# Designing a Minibinder for a MobA-like Transferase Domain

The target is a MobA-like NTP transferase domain-containing protein from Chloroflexota. Proteins of this broad family typically transfer nucleotide groups onto small molecules. The binder is a 91-residue minibinder. No binding was measured for this document: every structure and every effect described is a computed prediction.

Target sequence: MDCIITAGGIPGPDDPLYEYAQGKPKALIDMNGRTMLERVVDAFQHAQSVDDIVIVGLGDDMGMQFQRPVHHLPDHGSLLGNVLAGVRWLREQKGDVGYVLLSSADVPTLTGEIIDDFVARCQPLDKAVYYNFVTKEAMERRFPHSNRTYVKLKGVQIAGGDVVLADSVLADSHQELWEQLTNARKHAWKLAKTVGLWPMLKLLFRQLSIEDIENLFLRVVGRPAKIILNPHAEIAMDADKPHQVDLLREDLQQREQAKN

Starting binder sequence: SEEKKKKLKEIAMFALGLLAFMFDDPDGKEIVEILMNEEIKDKIVKHMTKDEKKELFRLAREYENADSKKEAKRILRRMLRIYRDVKERIT

Predicted complex (target, then binder):
Amino acid sequence: MDCIITAGGIPGPDDPLYEYAQGKPKALIDMNGRTMLERVVDAFQHAQSVDDIVIVGLGDDMGMQFQRPVHHLPDHGSLLGNVLAGVRWLREQKGDVGYVLLSSADVPTLTGEIIDDFVARCQPLDKAVYYNFVTKEAMERRFPHSNRTYVKLKGVQIAGGDVVLADSVLADSHQELWEQLTNARKHAWKLAKTVGLWPMLKLLFRQLSIEDIENLFLRVVGRPAKIILNPHAEIAMDADKPHQVDLLREDLQQREQAKN
Amino acid sequence: SEEKKKKLKEIAMFALGLLAFMFDDPDGKEIVEILMNEEIKDKIVKHMTKDEKKELFRLAREYENADSKKEAKRILRRMLRIYRDVKERIT
Repeated sequence: MDCIITAGGIPGPDDPLYEYAQGKPKALIDMNGRTMLERVVDAFQHAQSVDDIVIVGLGDDMGMQFQRPVHHLPDHGSLLGNVLAGVRWLREQKGDVGYVLLSSADVPTLTGEIIDDFVARCQPLDKAVYYNFVTKEAMERRFPHSNRTYVKLKGVQIAGGDVVLADSVLADSHQELWEQLTNARKHAWKLAKTVGLWPMLKLLFRQLSIEDIENLFLRVVGRPAKIILNPHAEIAMDADKPHQVDLLREDLQQREQAKN
Repeated sequence: SEEKKKKLKEIAMFALGLLAFMFDDPDGKEIVEILMNEEIKDKIVKHMTKDEKKELFRLAREYENADSKKEAKRILRRMLRIYRDVKERIT
């Protein structure tokens, strides 16, 4: 299964990571001798389920070194644009791509074992998208005092994971979805009527369930999604704040000391 | 995370953005701001009466049956009035 890793953005002065980034892309922030991006790519290269890796957002390797070659694409101006560029390039090289793994560069404690476990939890592949939720309890048990933000759902608080498994056919139907988004700007009240206000009120009152989210995805996108309750906090522990970078550096240091 | 969170968040934000676009006035914008602020949300939910909750869900059903943008806008203003009443009790 091929993987698209997106690595965009230079923190500006208003970003909490501005001083950590030193005018470089966020993905190049040091994580104990390897960049944040190198840590994520290392994990994907160690996963048994992962074949080719495309990095979208930097345009070249920026002096990074990897165990196996990866392909670099420049920034395409948006998250959706970057994902589509990665899918397009893979199709140009390989023809039919099937399912792809999609990931950010923001999860430096991710491991190949956790990626393989996620892929296994998605079987059989009968949905268009598989997304990770990690409970607050699992996050706090693994990373105490992380300052991670949680969404409050019916009976559970969750963090969204950084790794997604998606059917590449969605890239073909994205023109249709993109046209629906454009038409929605012109006819927004009708589309809002179709979605309804019930999900918004359910979220307000902590009554929105995971099933409700899957049903909303199906209604809006026209393809089924599955949310995986993943026990591995590393898949959702992203580095957005200085404290989180420091916490993740400490975790990586402890991992390296345990190997010694 | 930002990109995959953005894909699912873009779909959810698309729905919320459509609500904000549909309410191209301060009242709709205020509802969205309340929903995005977790602290204010928690206080409103804690102090909202059972009858106020029922009325919000009744208005949501009425919104589904609205025949025009004007009617939909009127329904959302009634919902906003409920939020403002609760907010005034907690401030």

The site examined here mixes two surfaces. One is helical and largely greasy, with target residues such as Trp189, Leu197, Trp198, Leu201, Leu204 and Phe205. The other combines strands, including Tyr131 and Val151, with loops that carry charge at Arg148, Asp162, Asp238 and Asp240.

Each candidate below is made from the working design, the best one so far. At the outset, the model cannot place the working design reliably on the target.

## D42W/A60F

Problem: Two mutations add large aromatic rings, at Asp42 in binder helix 3 and Ala60 in helix 4. With no reliable pose, the old residues' contacts are unknown. Do the rings help?

Solution: The pair is expected to hurt, and the working design stays as it was. The candidate has no trustworthy pose either, so no contact explains the result. The pair also replaces a negative charge, and the two effects cannot be separated.

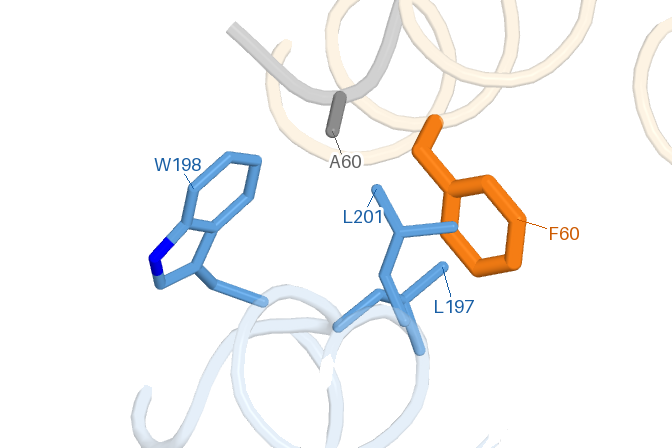
A60F in close-up, with the old side chain gray, the new one orange and target residues Leu197, Trp198 and Leu201 blue. Only one of the repeated predictions is pictured each time, with dashes for its possible hydrogen bonds; the text goes by what most predictions agree on, which may be fewer bonds.

## M22I

Problem: Met22 lies in binder helix 1, again with no dependable contacts to report. What happens when this flexible side chain becomes the branched isoleucine?

Solution: Little changes. The candidate ranks level with the working design and is not carried forward. Both side chains are greasy and similar in size, which may be why, but there is still no reliable pose to check.

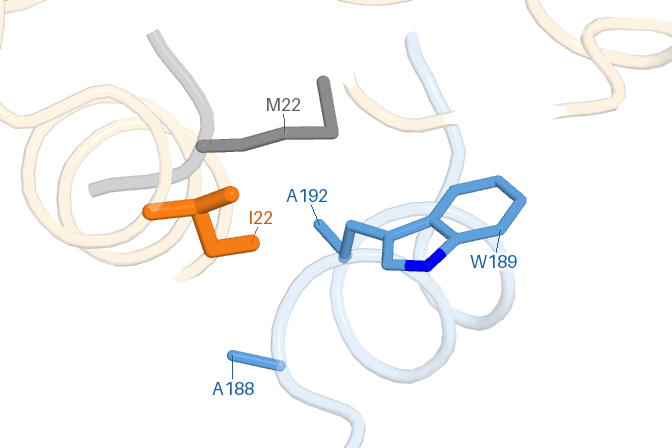
M22I in close-up, with target residues Ala188, Trp189 and Ala192.

## K69E

Problem: Lys69, in binder helix 5, is positively charged, and its contacts are unknown. Does reversing the charge with glutamate matter?

Solution: This candidate ranks higher and becomes the working design. It now has a readable pose, in which the binder's Glu69 packs against the target's Trp189. The charge reversal is probably important, but that one contact doesn't show why.

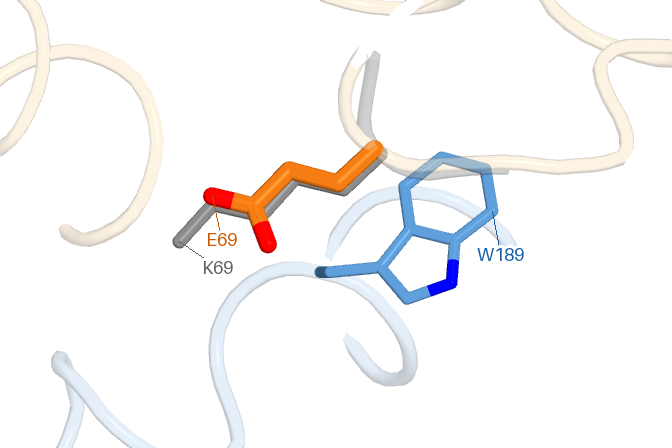
K69E in close-up beside target residue Trp189, with the old binder laid onto the new pose.

## K6F/A12G

Problem: Both mutations fall in the binder's first loop. Lys6 forms salt bridges with the target's Asp238 and Asp240, but also sits near the like-charged Arg148. Ala12 has no lasting contact. Can the design spare that lysine?

Solution: It can, by prediction: the pair is expected to help and is carried forward. Phe6 makes no lasting contact, Gly12 lightly touches Tyr131 and Phe133, and the whole pose moves. The binder's Lys9 gains a salt bridge with Asp238, which may partly replace what Lys6 gave up. Neither mutation can be credited alone.

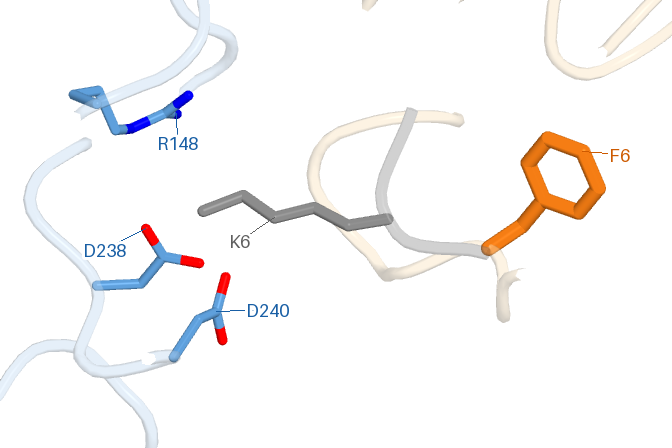
K6F in close-up, with target residues Arg148, Asp238 and Asp240.

## A15F

Problem: Ala15, in binder helix 1, has no lasting contact with the target. Would a large aromatic ring make use of the position?

Solution: The candidate ranks about even, so the working design is unchanged. Phe15 does pack on the target's Leu216, but the binder's Phe14 loses its own contact there, and Tyr83 loses Leu204. The gain may simply be offset by these losses.

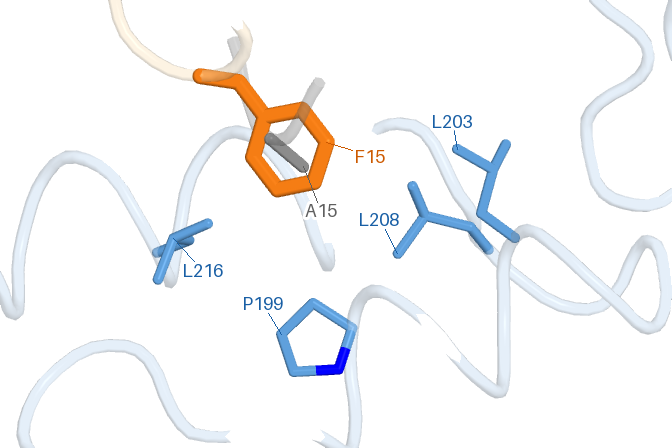
A15F in close-up, with target residues Pro199, Leu203, Leu208 and Leu216.

## L56M/E69F

Problem: Leu56, in binder helix 4, packs on the target's Leu201 and Phe205, while Glu69 rests on Trp189. How do methionine and phenylalanine compare in these places?

Solution: Together they rank lower and are set aside. Met56 keeps Leu201 but loses Phe205, whereas Phe69 still packs on Trp189. Elsewhere, the binder's Leu35 and Ala60 gain greasy contacts and Phe14 loses Leu216. The lost Phe205 contact may contribute, but the pair leaves the cause open.

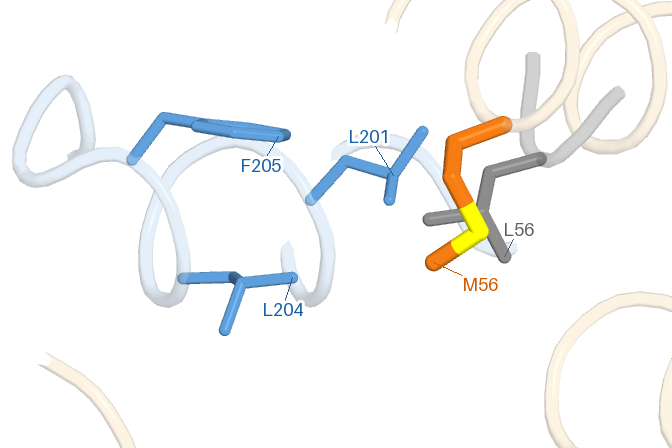
L56M in close-up, with target residues Leu201, Leu204 and Phe205.

## V45T/Y63F

Problem: Val45, in binder helix 3, packs on the target's Leu204 and Phe205. Tyr63, in helix 4, covers Ala192, Gly196 and Leu197. One mutation adds a hydroxyl and the other removes one. Does either hydroxyl count?

Solution: Apparently not much: the candidate ranks about the same and is not adopted. Thr45 keeps both contacts, and Phe63 keeps all of Tyr63's while adding Trp189. The pose shifts, however, so that the binder's Glu64 gains a salt bridge with Arg219 while Phe57 and Ala60 lose Trp198. Keeping the ring at 63 probably matters more than keeping its hydroxyl.

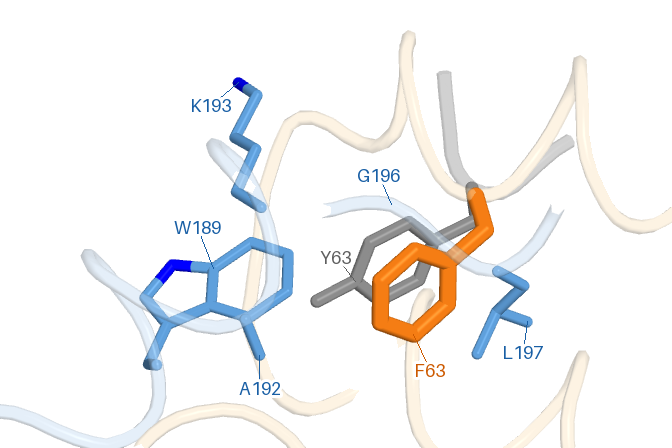
Y63F in close-up, with target residues Trp189, Ala192, Lys193, Gly196 and Leu197.

## L18V

Problem: Leu18, in binder helix 1, packs on the target's Val195 and Leu216. Is the slightly smaller valine enough?

Solution: Valine is expected to hurt, and leucine stays. Val18 holds neither contact. Its shorter side chain probably reaches less well, and a new salt bridge from the binder's Lys7 to Asp238 does not rescue the ranking.

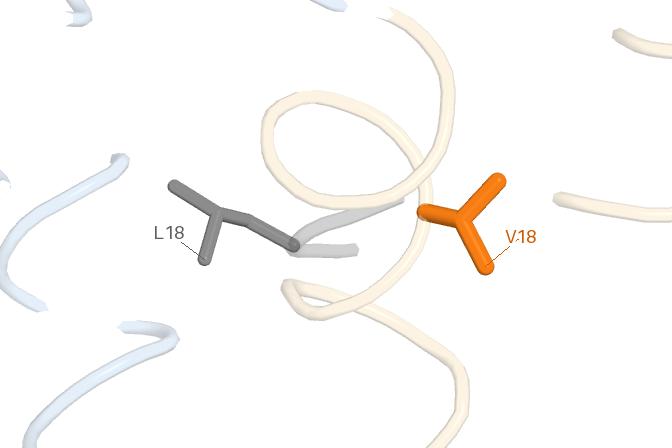
L18V in close-up, with the old binder laid onto the new pose and no target residue near enough to be drawn.

## G12F/E64F

Problem: Gly12 lightly touches the target's Tyr131 and Phe133. Glu64, in binder helix 4, hydrogen-bonds to Trp198, and its backbone bonds to Lys193. What do two phenylalanines do here?

Solution: The candidate ranks far lower, and the working design is kept. The reliable pose disappears, so there are no new contacts to compare. Phenylalanine's side chain cannot hydrogen-bond as glutamate's can, which may be part of the trouble, but the bulk added at 12 is an equally open suspect.

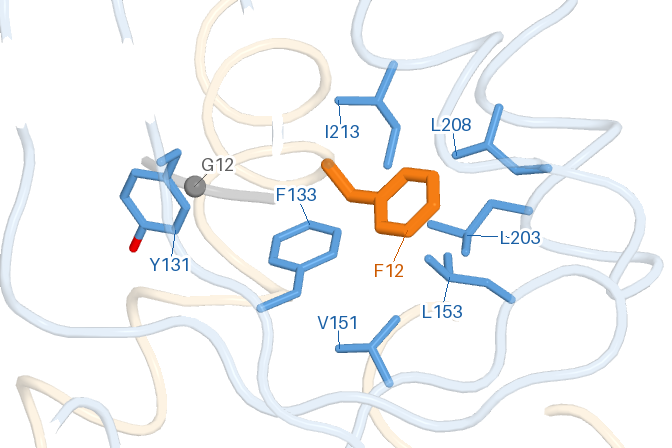
G12F in close-up, laid onto the earlier design's pose, with target residues Tyr131, Phe133, Val151, Leu153, Leu203, Leu208 and Ile213.

## F21Y/K53M

Problem: Phe21, in binder helix 1, packs on the target's Leu181, and Lys53, in helix 4, lies against Phe205. Can one take a hydroxyl and the other lose its charge?

Solution: The pair makes no real difference in rank and is not carried forward. Tyr21 only grazes Leu181 and Ala184, while Met53 still packs on Phe205. The binder's Phe14 and Leu18 also lose contacts, and nothing in the pose explains why these losses cost so little.

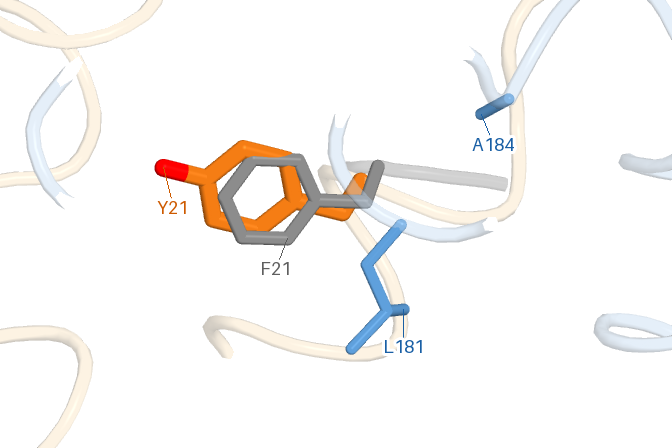
F21Y in close-up, with target residues Leu181 and Ala184.

## L8A/E69F

Problem: Leu8, in the binder's first loop, forms a backbone hydrogen bond with the target's Tyr131. Glu69 packs on Trp189. What follows from trimming the first and making the second aromatic?

Solution: The candidate ranks lower and is dropped. Ala8 keeps the backbone bond and also packs on Tyr131, and Phe69 stays on Trp189. The contacts therefore don't explain the drop. E69F has now appeared in two losing pairs, which casts doubt on it without proving it at fault.

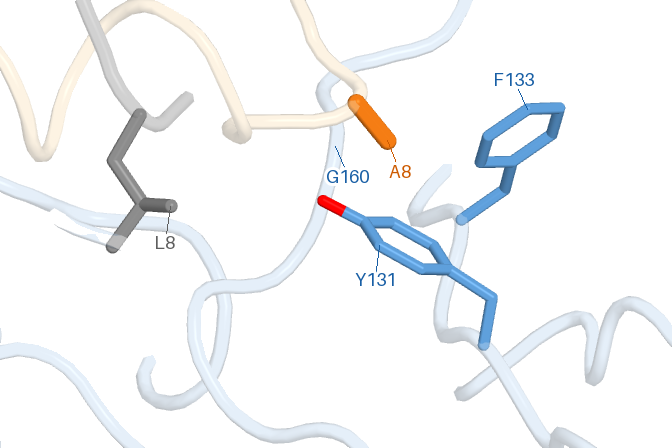
L8A in close-up, with the old binder laid onto the new pose and target residues Tyr131, Phe133 and Gly160.

## A15Y/Y63G

Problem: Ala15 still has no lasting contact, while Tyr63 packs on the target's Ala192, Gly196 and Leu197. What if a ring is added at 15 and removed at 63?

Solution: This is expected to hurt badly, and the working design stands. No dependable pose remains. Because A15F alone was neutral, losing the ring at 63 is the likelier cause, though tyrosine at 15 was never tested separately.

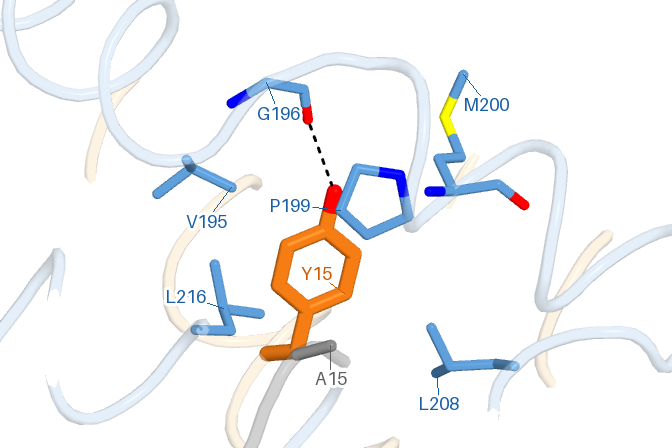
A15Y in close-up, with target residues Val195, Gly196, Pro199, Met200, Leu208 and Leu216.

## M22L/E64F

Problem: Met22 makes no lasting contact in the working design. Glu64 keeps its side-chain bond to the target's Trp198 and its backbone bond to Lys193. How does the design take leucine at 22 and phenylalanine at 64?

Solution: It ranks far lower, again without a reliable pose, and is rejected. E64F is common to two large losses with different partners. That points towards the missing glutamate, although E64F was never tried alone.

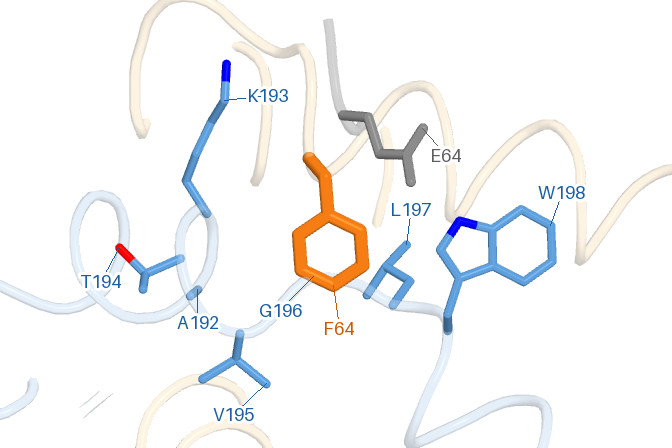
E64F in close-up, laid onto the earlier design's pose, with target residues Ala192, Lys193, Thr194, Val195, Gly196, Leu197 and Trp198.

## Y63S

Problem: Tyr63 packs on the target's Ala192, Gly196 and Leu197. Serine keeps a hydroxyl but has no ring. Is that sufficient?

Solution: No, according to the model: the candidate ranks lower, and tyrosine remains. Ser63 touches only Leu197. The binder's Phe14 also loses Leu216, and Ala66 loses its backbone bond to Lys193. Serine is probably too small to cover this greasy patch.

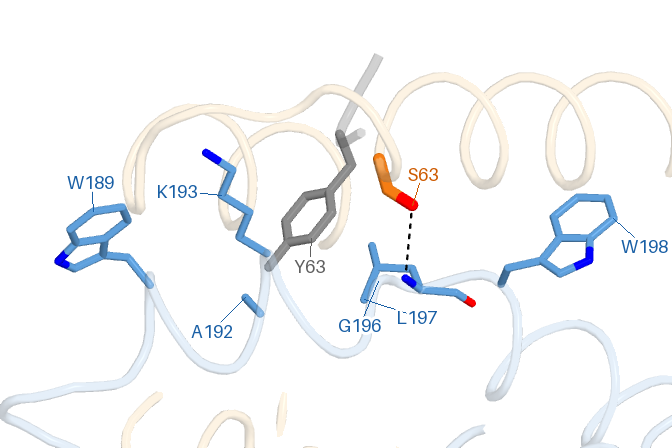
Y63S in close-up, with target residues Trp189, Ala192, Lys193, Gly196, Leu197 and Trp198.

## E10D/I11L/G28Y

Problem: Glu10, in the binder's first loop, only brushes the target's Tyr131. Ile11 beside it and Gly28 in helix 2 have no lasting contact. What do a shorter acid, a reshaped greasy side chain and a new ring achieve together?

Solution: The trio ranks far higher and becomes the working design. Asp10 forms a salt bridge with Arg148, hydrogen-bonds to the backbone of Gly160 and packs on Ala159 and Gly160. Leu11 packs on Val151, and Tyr28 on Ala192. Nearby, the binder's Lys5 gains a backbone bond to Thr149, Phe6 reaches Val151, and Lys7 pairs with Asp238. The opposite charges of Asp10 and Arg148 plausibly help, but the three mutations were never separated.

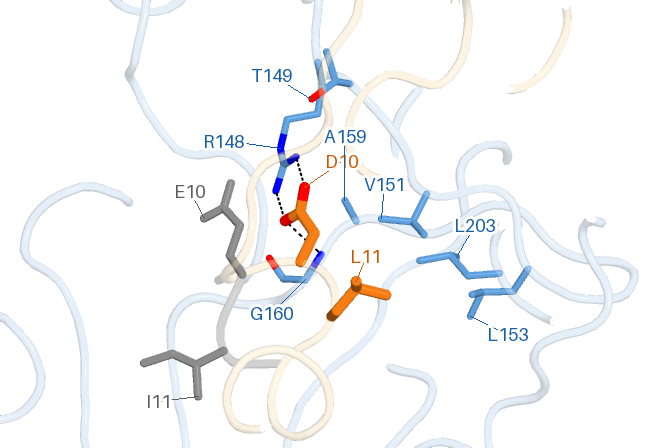
E10D and I11L in close-up, with target residues Arg148, Thr149, Val151, Leu153, Ala159, Gly160 and Leu203.

## L35I

Problem: Leu35, in binder helix 2, packs on the target's Met200 and Leu204. Does isoleucine, equal in size but branched differently, serve as well?

Solution: It is expected to hurt, so leucine is retained. Ile35 keeps Met200 but trades Leu204 for Leu203. In the loop, Lys5 loses its bond to Thr149 and Phe6 loses Val151. The changed shape may fit less well here.

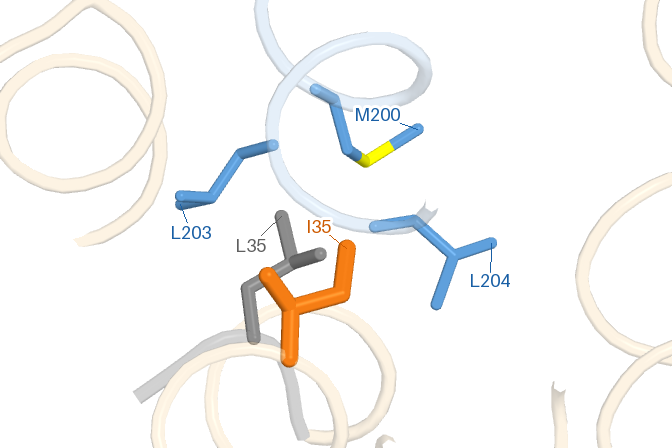
L35I in close-up, with target residues Met200, Leu203 and Leu204.

## The final design

The best design overall carries K6F, E10D, I11L, A12G, G28Y and K69E. It is predicted to rank far above the start, with a confident modelled interface.

Final binder sequence: SEEKKFKLKDLGMFALGLLAFMFDDPDYKEIVEILMNEEIKDKIVKHMTKDEKKELFRLAREYENADSEKEAKRILRRMLRIYRDVKERIT

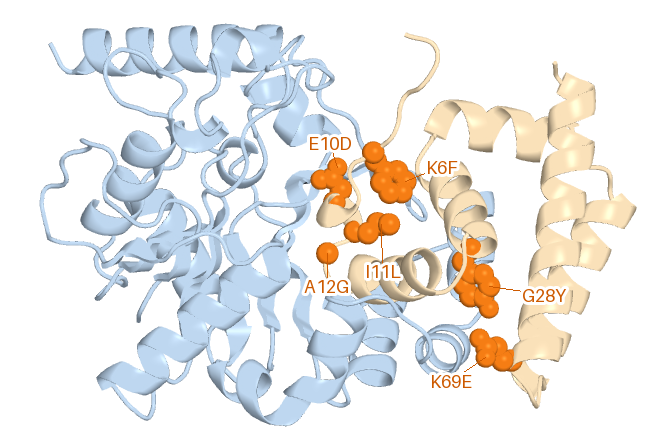
The whole final complex, with the target pale blue, the binder pale orange and the side chains that differ from the start shown as orange spheres.

## What this target wants from a binder

The predictions favor a binder that treats the two surfaces differently. Against the target's helices, they favor greasy side chains of the right shape. Leucine at binder positions 18 and 35 ranks above valine and isoleucine respectively. Position 63 wants a large aromatic ring over Ala192, Gly196 and Leu197: phenylalanine appears tolerated, serine ranks lower, and glycine belongs to a pair that fails badly.

Polar groups matter at the edges. Glu64, bonded to Trp198, looks worth keeping, since both pairs that replace it with phenylalanine rank far lower. At 69, glutamate outranks lysine, while phenylalanine remains doubtful.

Along the first loop, charges should match their partners. In the final model, Asp10 faces Arg148, Lys7 and Lys9 pair with target aspartates, and Phe6 and Leu11 pack on Val151. How much each contributes is unresolved.

Avoid shrinking the side chain at 63 or giving up Glu64, and don't count on extra bulk alone: A15F gains a contact without gaining rank.